Substitutions in a helical minibinder against a Massilia SmpA/OmlA domain protein

The target was a lipoprotein SmpA/OmlA domain-containing protein from Massilia, and the sequence used may represent a single domain of it.

Target sequence: MRTPAVLVLTILFLQGCTQRSVEEQSRAFGNDEFTPKAWAAADRLGRGRMLASFLRQHPVKELSADQVRALLGQSTGYADYDENLAYFVGPSNVESEYGKGYLLIFVTDKKTGRIQQLRLVPSVEE

The binder was a 66-residue minibinder that met the target with two helices.

Starting binder sequence: MSLEAQLEELQELYESKFKNFSKHLKDMKKAGSSEEDIEEVAKYANKVMIELEEQINQTKAAIAQQ

Structure prediction before any mutation:
Amino acid sequence: MRTPAVLVLTILFLQGCTQRSVEEQSRAFGNDEFTPKAWAAADRLGRGRMLASFLRQHPVKELSADQVRALLGQSTGYADYDENLAYFVGPSNVESEYGKGYLLIFVTDKKTGRIQQLRLVPSVEE
Amino acid sequence: MSLEAQLEELQELYESKFKNFSKHLKDMKKAGSSEEDIEEVAKYANKVMIELEEQINQTKAAIAQQ
């Protein structure tokens, strides 16, 4: 069967339409300075305004799940079960498979405790 | 009951629901539930938590208008 190669190429083109980083997307929410204290006191809109600053201060490649929990506190949403860290951020005028609003998901590597991937769902539309 | 007391009760309910959903999802994983079933429950849990957050925000807004 020789059809898989064409399918893979088509999928890659579709995925390329939304390849802005989460940090780039989060700039649409605002540009407030992140501190753990300000984040703990904020609602989802305030957290959205601080997200770009958080990601600049703490590059995802350098984060562990324990560090995310120490900086951002308890998750506010679910993306699978409680092994991932998930936070509602930003405006509530969108909807996804995870409910109303934007969900920030820190996909964790169970074996190492490091962050494998950062997702923002849905993507911020330009 | 005062709005401040109502807010405290809503925040306690929020914490209780979050803890119970977290336990339920963990129990589903231990029981070998499928990834699809776990994801569906997580999506439902998010809807519940969003509704509670809206009630908390409405109560906070009412307090600010006193």

The site on the target consisted mostly of loops. One ran from Gln74 to Glu83 and carried Tyr78, Tyr81 and several acidic residues, while another included Glu95 through Lys100. Phe88 lay on a strand, and Arg44 lay in a helix next to the loop residue Asp43. All structures and binding effects reported here were predicted by computation, and none was measured. Each design was built on the best one so far, called the baseline, and compared with it.

Design 1 changed Phe21 to Met in the binder's first helix, where the phenyl ring had packed against target Tyr78. Following this substitution, the complex showed impaired predicted binding, and the baseline was kept. Methionine still touched Tyr78, but a flexible chain probably matched the tyrosine less well than the flat, rigid ring had.

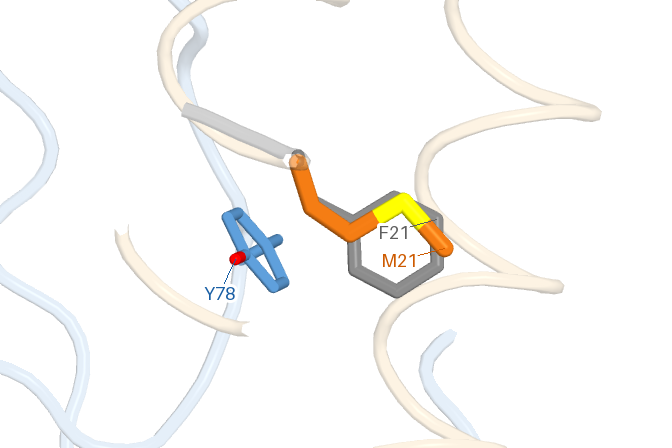
Phe21 to Met beside target Tyr78, with the old side chain in gray, the new one in orange and target residues in blue. These views use one predicted model apiece and draw its polar contacts as dashes; a bond that most other predictions lack is treated as absent in the text.

Design 2 changed Ala45 to Pro in the second helix, where the alanine methyl group also rested on target Tyr78. In silico, affinity declined sharply relative to the baseline, and the substitution was dropped. No reliable binding pose was found. Proline lacks a backbone amide hydrogen and tends to bend a helix, so it may have distorted a segment that had to fit closely against the tyrosine.

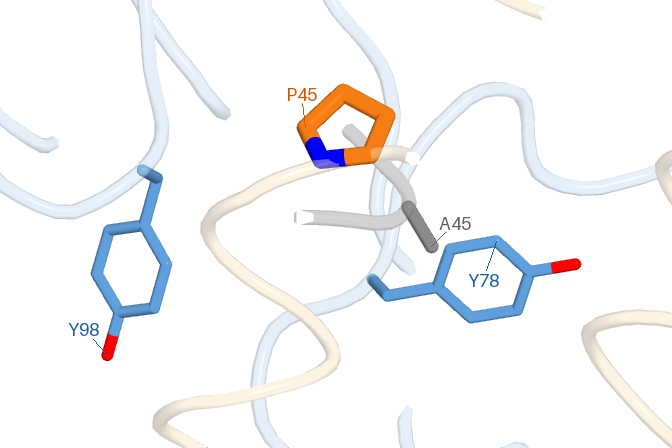
Ala45 to Pro near target Tyr78 and Tyr98, with the variant superimposed on the earlier design's pose.

Design 3 changed Glu54 to Asp, further along the second helix. The glutamate had formed a salt bridge with target Lys100. The binder bearing Asp54 was predicted to engage the target more tightly, and it became the baseline. The shorter acid paired with target Arg44 instead. Binder Glu53 gained a hydrogen bond to the Arg44 backbone, while binder Lys43 left target Glu97 to form a salt bridge with Glu95 and lie against Gly99. Binder Lys29 also no longer sat near the like charge of target Lys110. The gain probably reflected this wider improvement in charge pairing.

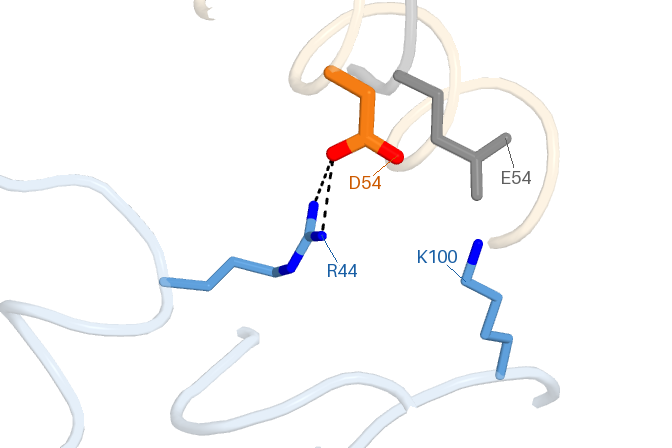
Glu54 to Asp, shown with target Arg44 and Lys100.

Design 4 changed the neighboring Glu53 to Asp. The glutamate had packed against target Arg44, paired with its charge and hydrogen-bonded to its backbone. The computed result for binding was a loss, so Glu53 stayed. Aspartate preserved the packing and the salt bridge but not the backbone hydrogen bond, presumably for lack of reach. Binder Met49 picked up target Phe88, but Lys43 returned from Glu95 to Glu97 and Lys29 again approached Lys110, undoing part of the arrangement seen in design 3.

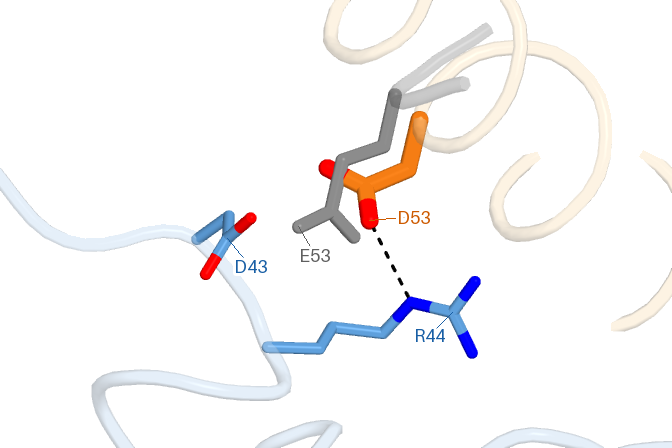
Glu53 to Asp, shown with target Asp43 and Arg44.

Design 5 changed Lys26 to Val in the first helix, where the lysine only grazed target Tyr81. The predicted effect on binding was a reduction, and the substitution was not retained. Valine made similarly marginal contact, so the contacts did not explain the result. One possibility was that a positive charge was useful near the acidic residues of this target loop.

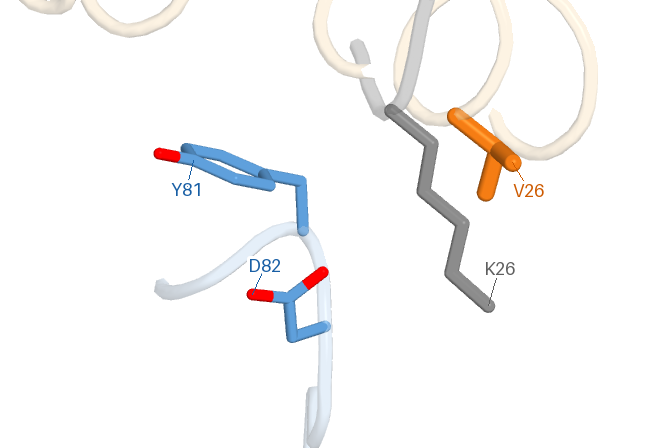
Lys26 to Val, shown with target Tyr81 and Asp82.

Design 6 changed Phe18 to Lys in the first helix. The phenylalanine had packed against target Gln74, Ser75, Thr76 and Tyr78, and its backbone had hydrogen-bonded to Tyr78. The substitution pushed predicted binding upward and was carried forward. Lysine kept that backbone bond and formed hydrogen bonds to Gln74 and the backbone of Ser75, although the backbone of binder Ser22 lost its own bond to Tyr78. This stretch of the target was polar, and a long side chain ending in a hydrogen-bond donor apparently suited it better than an aromatic ring.

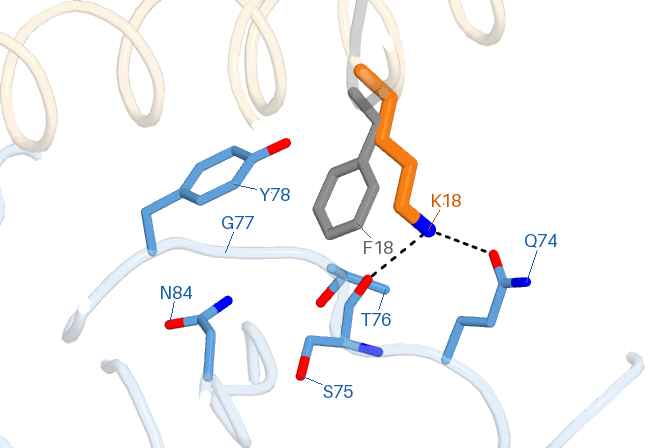
Phe18 to Lys beside the target loop from Gln74 to Tyr78, with Asn84 also drawn.

Design 7 changed Asn46 to Ser in the second helix. The asparagine had hydrogen-bonded to the backbones of target Tyr78 and Tyr98 while packing against Tyr78 and Phe88. With serine in its place, the modelled complex showed weaker binding, and Asn46 was kept. The binder adopted a different pose in which Ser46 had no persistent target contact. The asparagine amide could bridge the two loops, whereas serine was probably too short to do so.

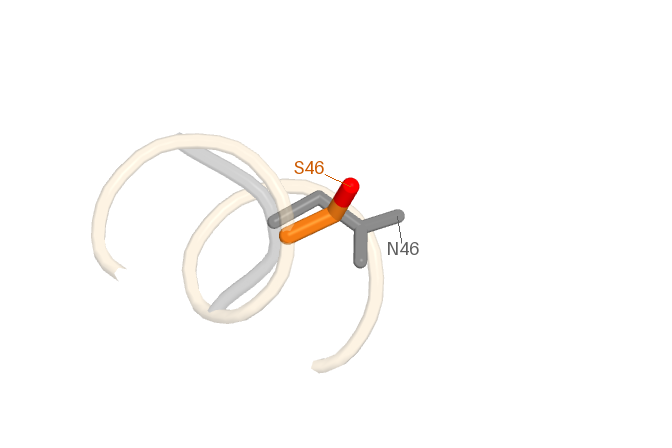
Asn46 to Ser, with the earlier binder superimposed on the variant's pose and no target residue near enough to be drawn.

Design 8 combined Asn46 to Leu with Asp54 to Glu, replacing the loop-bridging amide and the acid paired with target Arg44. Computed affinity fell far below the baseline, and both substitutions were discarded. The pose changed, and neither new residue held a stable contact. Leucine resembles asparagine in size but cannot form side-chain hydrogen bonds, and Glu54 had been the less favorable acid in design 3. Both may therefore have contributed, in proportions this design could not resolve.

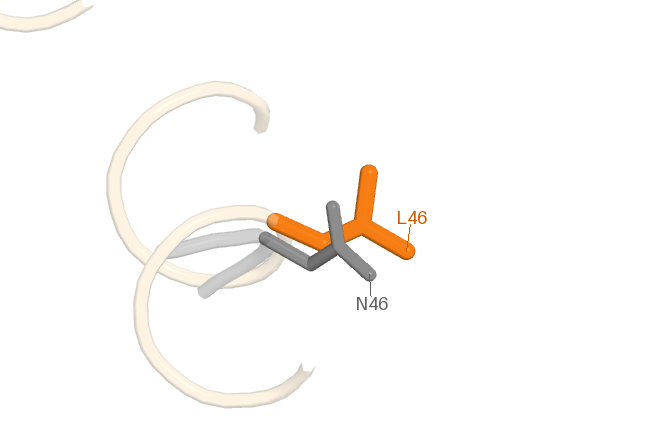
Asn46 to Leu, with the earlier binder superimposed on the variant's pose and no target residue within drawing range.

Design 9 changed Ala45 to Leu, enlarging the side chain that lay against target Tyr78. This binder was predicted to engage the target much less tightly than the baseline, which remained in place. Leucine made no lasting target contact, and binder Ser22 lost its hydrogen bond to Tyr78. Since leucine is well tolerated in helices, the likely problem was too little room beside the tyrosine.

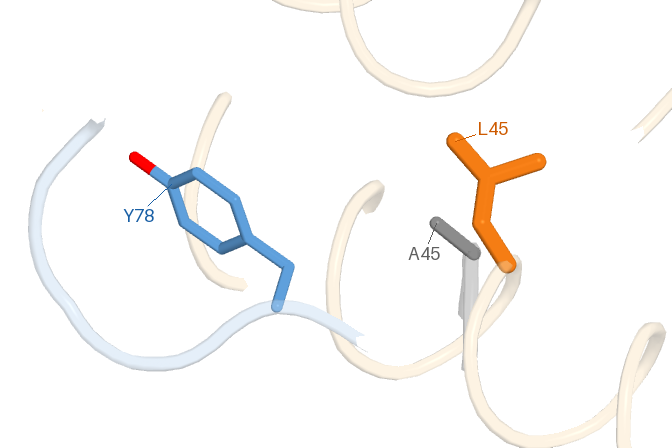
Ala45 to Leu beside target Tyr78.

Design 10 combined Ile50 to Arg with Glu53 to Asp, both in the second helix. The isoleucine had packed against target Phe88, and the glutamate had formed a salt bridge with Arg44. The predicted result was a gain in binding, and the pair entered the baseline. Arg50 kept the Phe88 contact, lay along target Lys100 and hydrogen-bonded to its backbone, while Asp53 only brushed Arg44. Binder Met49 and Asn57 gained contacts with target Phe88 and Asp43, respectively. Arginine's long stem and polar tip plausibly suited a surface offering both a ring and exposed backbone. Asp53 alone had been unfavorable on an earlier baseline, but Arg50 was never tested alone, so the gain could be assigned only to the pair.

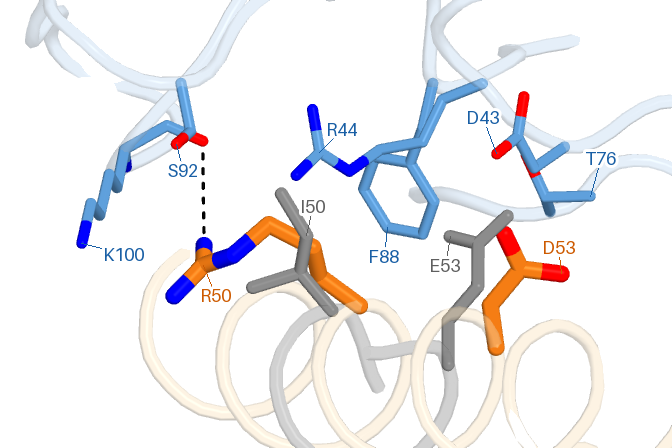
Ile50 to Arg and Glu53 to Asp, shown with target residues including Asp43, Arg44, Phe88 and Lys100.

Design 11 changed Phe21 to Trp, offering target Tyr78 a larger ring than the one that had packed against it. Judged against the baseline, the modelled effect was a reduction in binding, so Phe21 remained. Tryptophan still contacted Tyr78 but reached no new partner. Together with the methionine result, this suggested that the position depended on the particular shape of the phenyl ring more than on hydrophobic bulk.

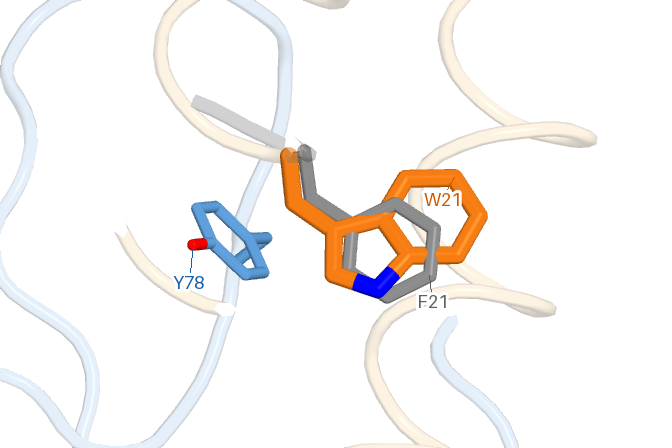
Phe21 to Trp beside target Tyr78.

Design 12 changed Lys29 to Phe in the first helix, where the lysine now lay against target Tyr81. The substitution moved predicted binding downward and was not adopted. Phenylalanine also packed against Tyr81, leaving no obvious explanation in the contacts. The loss of positive charge near target Asp80, Asp82 and Glu83 may have outweighed any benefit from pairing two rings.

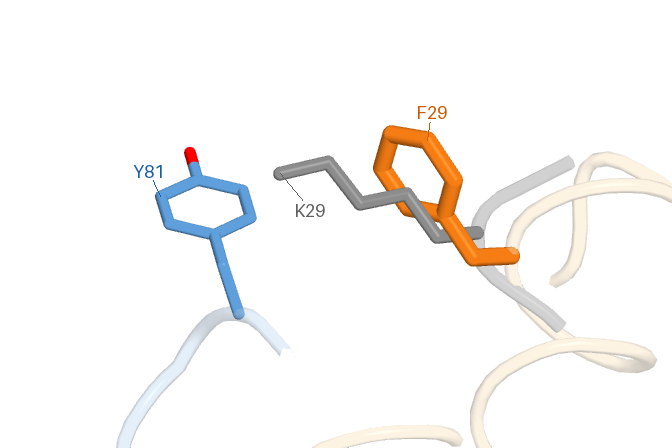
Lys29 to Phe beside target Tyr81.

Design 13 changed Glu15 to Arg, reversing the charge of a first-helix residue that had lightly touched target Gln74. The complex showed essentially unchanged predicted binding, and the baseline kept Glu15. Arginine formed no stable target contact. The position lay at the edge of the interface and appeared to contribute little in this setting.

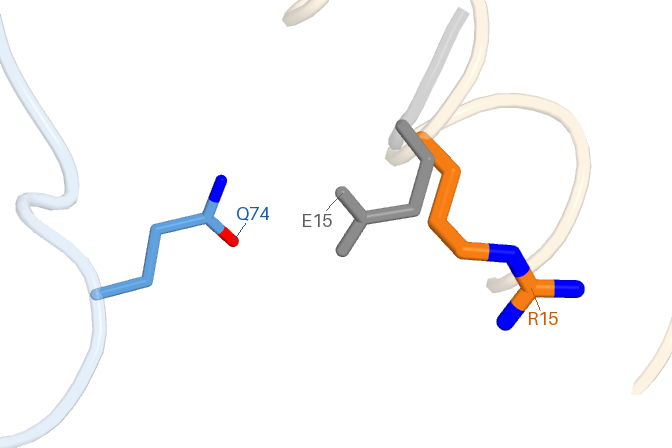
Glu15 to Arg near target Gln74.

Design 14 changed Lys26 to Met. In this baseline, the lysine made only a glancing contact with target Asp82. In silico, affinity dropped steeply, and Lys26 was retained. Methionine touched Asp82 just as lightly, so the contacts did not account for so large an effect. Both valine and methionine removed the charge, however, which was consistent with a longer-range attraction between Lys26 and the acidic loop.

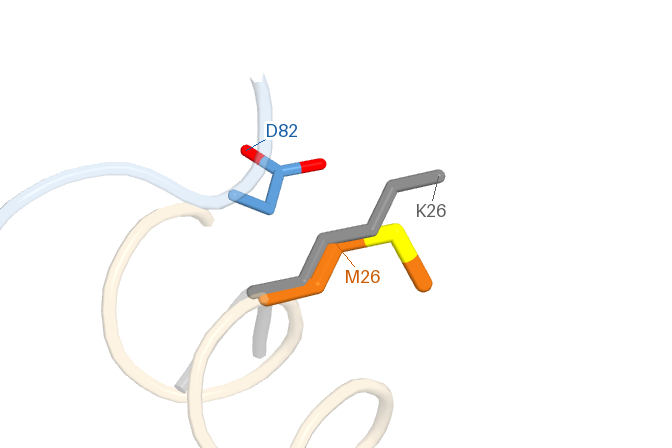
Lys26 to Met near target Asp82.

Design 15 changed Ala42 to Ser in the second helix, where the alanine had scarcely reached target Tyr78. The binder bearing Ser42 was expected to bind more tightly and became the baseline. Serine packed against target Tyr78 and Tyr98 and hydrogen-bonded to the backbone of Asp80. Binder Lys29 also gained a salt bridge with target Glu83, and binder Ile38 settled against Asp80 and Tyr81. The hydroxyl group probably supplied a partner for the loop backbone with little added bulk, helping the neighboring residues seat more closely.

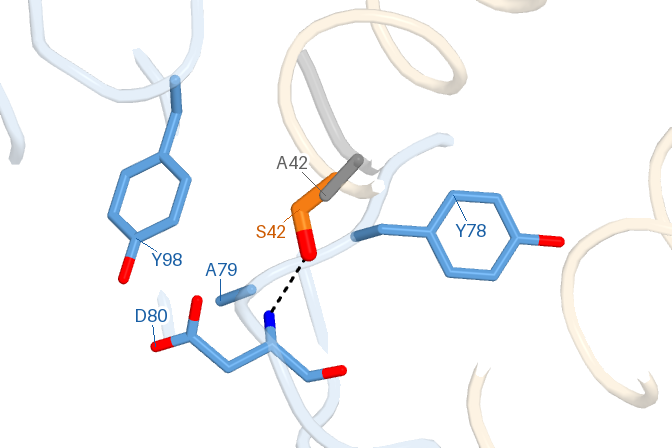
Ala42 to Ser, shown with target Tyr78, Ala79, Asp80 and Tyr98.

Design 16 changed Ala45 to Arg, placing a long, charged side chain where the methyl group had met target Tyr78. The computed result was a large loss of binding, and the substitution was discarded. The pose shifted, and arginine found no consistent partner. Binder Lys18 lost its packing on Gln74 and its backbone bond to Tyr78, and Ser22 lost its bond to Tyr78 as well. As with leucine, a larger residue here seemed to pry the first helix away from its contacts.

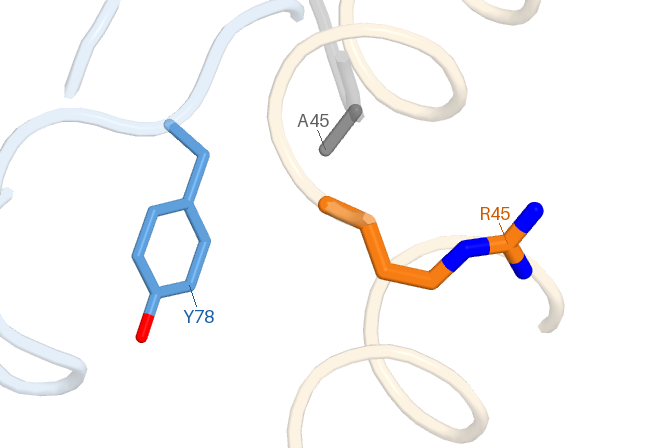
Ala45 to Arg beside target Tyr78.

Design 17 combined Lys18 to Ala with Phe21 to Tyr. The lysine had packed against target Gln74 and hydrogen-bonded to the Ser75 backbone, and the phenylalanine had packed against Tyr78. The predicted effect was a reduction in binding, and neither substitution was kept. Ala18 retained only its backbone bond to Tyr78, while Tyr21 still packed on that residue. Binder Tyr14 gained a bond to the Ser75 backbone and Leu25 reached Asp80, but Ser22 lost its bond to Tyr78. Either the missing lysine contacts or the added hydroxyl could have been responsible.

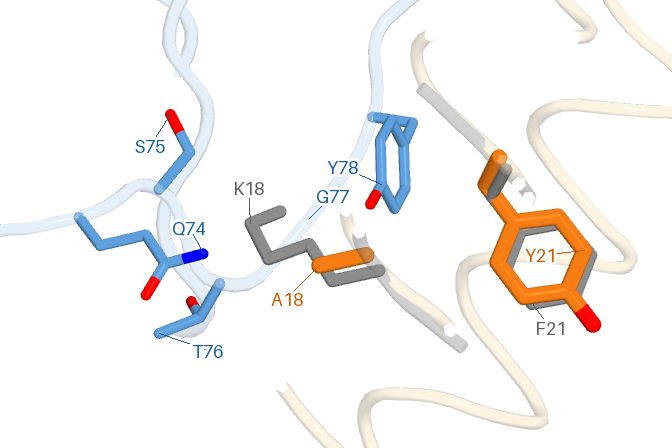
Lys18 to Ala and Phe21 to Tyr beside the target loop from Gln74 to Tyr78.

Design 18 combined Glu15 to Gln with Asn46 to Asp. The glutamate by now hydrogen-bonded to target Gln74, and the asparagine still linked the backbones of Tyr78 and Tyr98. Together the substitutions lowered predicted binding, leaving the baseline unchanged. The binder took another pose, with neither new residue in regular contact. Aspartate cannot donate hydrogen bonds as asparagine does and would bring negative charge to an acidic region. That offered a plausible explanation, although it was not separated from the change at position 15.

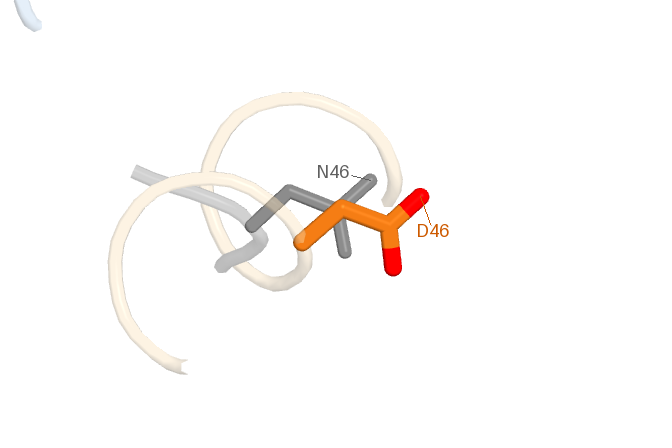
Asn46 to Asp, with the earlier binder superimposed on the variant's pose and no target residue close enough to appear.

Design 19 combined Asn46 to Ser with Asn57 to Glu. Asn46 had bridged the two target loops, and Asn57 had rested against target Asp43. Following these substitutions, the complex showed severely impaired predicted binding, and both were dropped. The pose shifted, neither new residue maintained a contact, and binder Lys18 and Ser22 lost interactions with Gln74 and Tyr78, respectively. Binder Glu39 moved away from the like charge of target Glu97, evidently without compensating. Ser46 had already been unfavorable alone, and repulsion between Glu57 and Asp43 may have added to the loss.

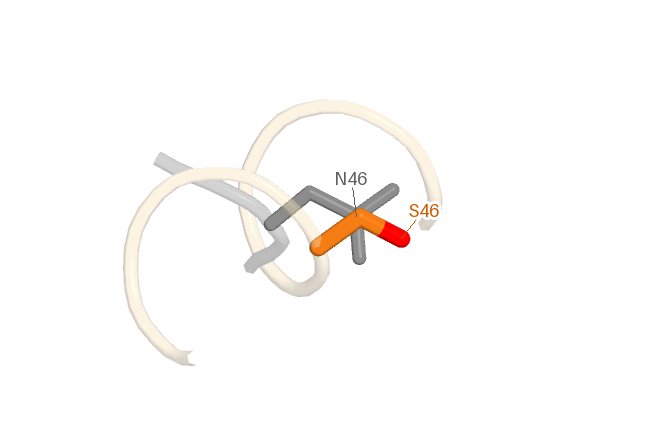
Asn46 to Ser, with the earlier binder superimposed on the variant's pose and no target residue lying near enough to be shown.

Design 15 was the best overall. It carried Phe18 to Lys, Ala42 to Ser, Ile50 to Arg, Glu53 to Asp and Glu54 to Asp. Its predicted binding was far better than that of the starting binder, and its interface was modelled with confidence.

Final binder sequence: MSLEAQLEELQELYESKKKNFSKHLKDMKKAGSSEEDIEEVSKYANKVMRELDDQINQTKAAIAQQ

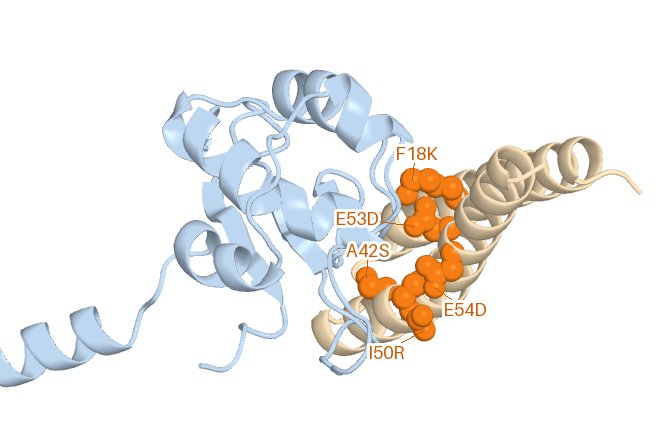
The whole final complex, with the target in pale blue, the binder in pale orange and side chains that differ from the start as orange spheres.

Overall, the predictions favored a binder that closely surrounded target Tyr78 and offered hydrogen bonds to the exposed loop backbone nearby. Around the tyrosine, the binder used a phenyl ring at position 21, a small polar Ser22, a hydrophobic Leu25 and a compact Ala45. The amide of Asn46 tied the Tyr78 and Tyr98 backbones together, and every design that replaced it moved to an altered pose. Further backbone bonds came from a long donor at position 18, reaching Ser75, and a small hydroxyl at position 42, reaching Asp80. Arg50, favored in combination with Asp53, bonded to the Lys100 backbone and joined Met49 against Phe88.

The preferred charges largely complemented the target, with binder Lys26 and Lys29 near Asp82 and Glu83, Lys43 paired with Glu95, and the short acid Asp54 paired with Arg44. The match was imperfect, since binder Glu39 remained near target Asp80 and Glu97, and Arg50 near Arg44 and Lys100. The predictions argued against proline or larger residues at position 45, any tested replacement of Asn46, methionine or tryptophan at position 21, and hydrophobic residues in place of the lysines facing the acidic loop.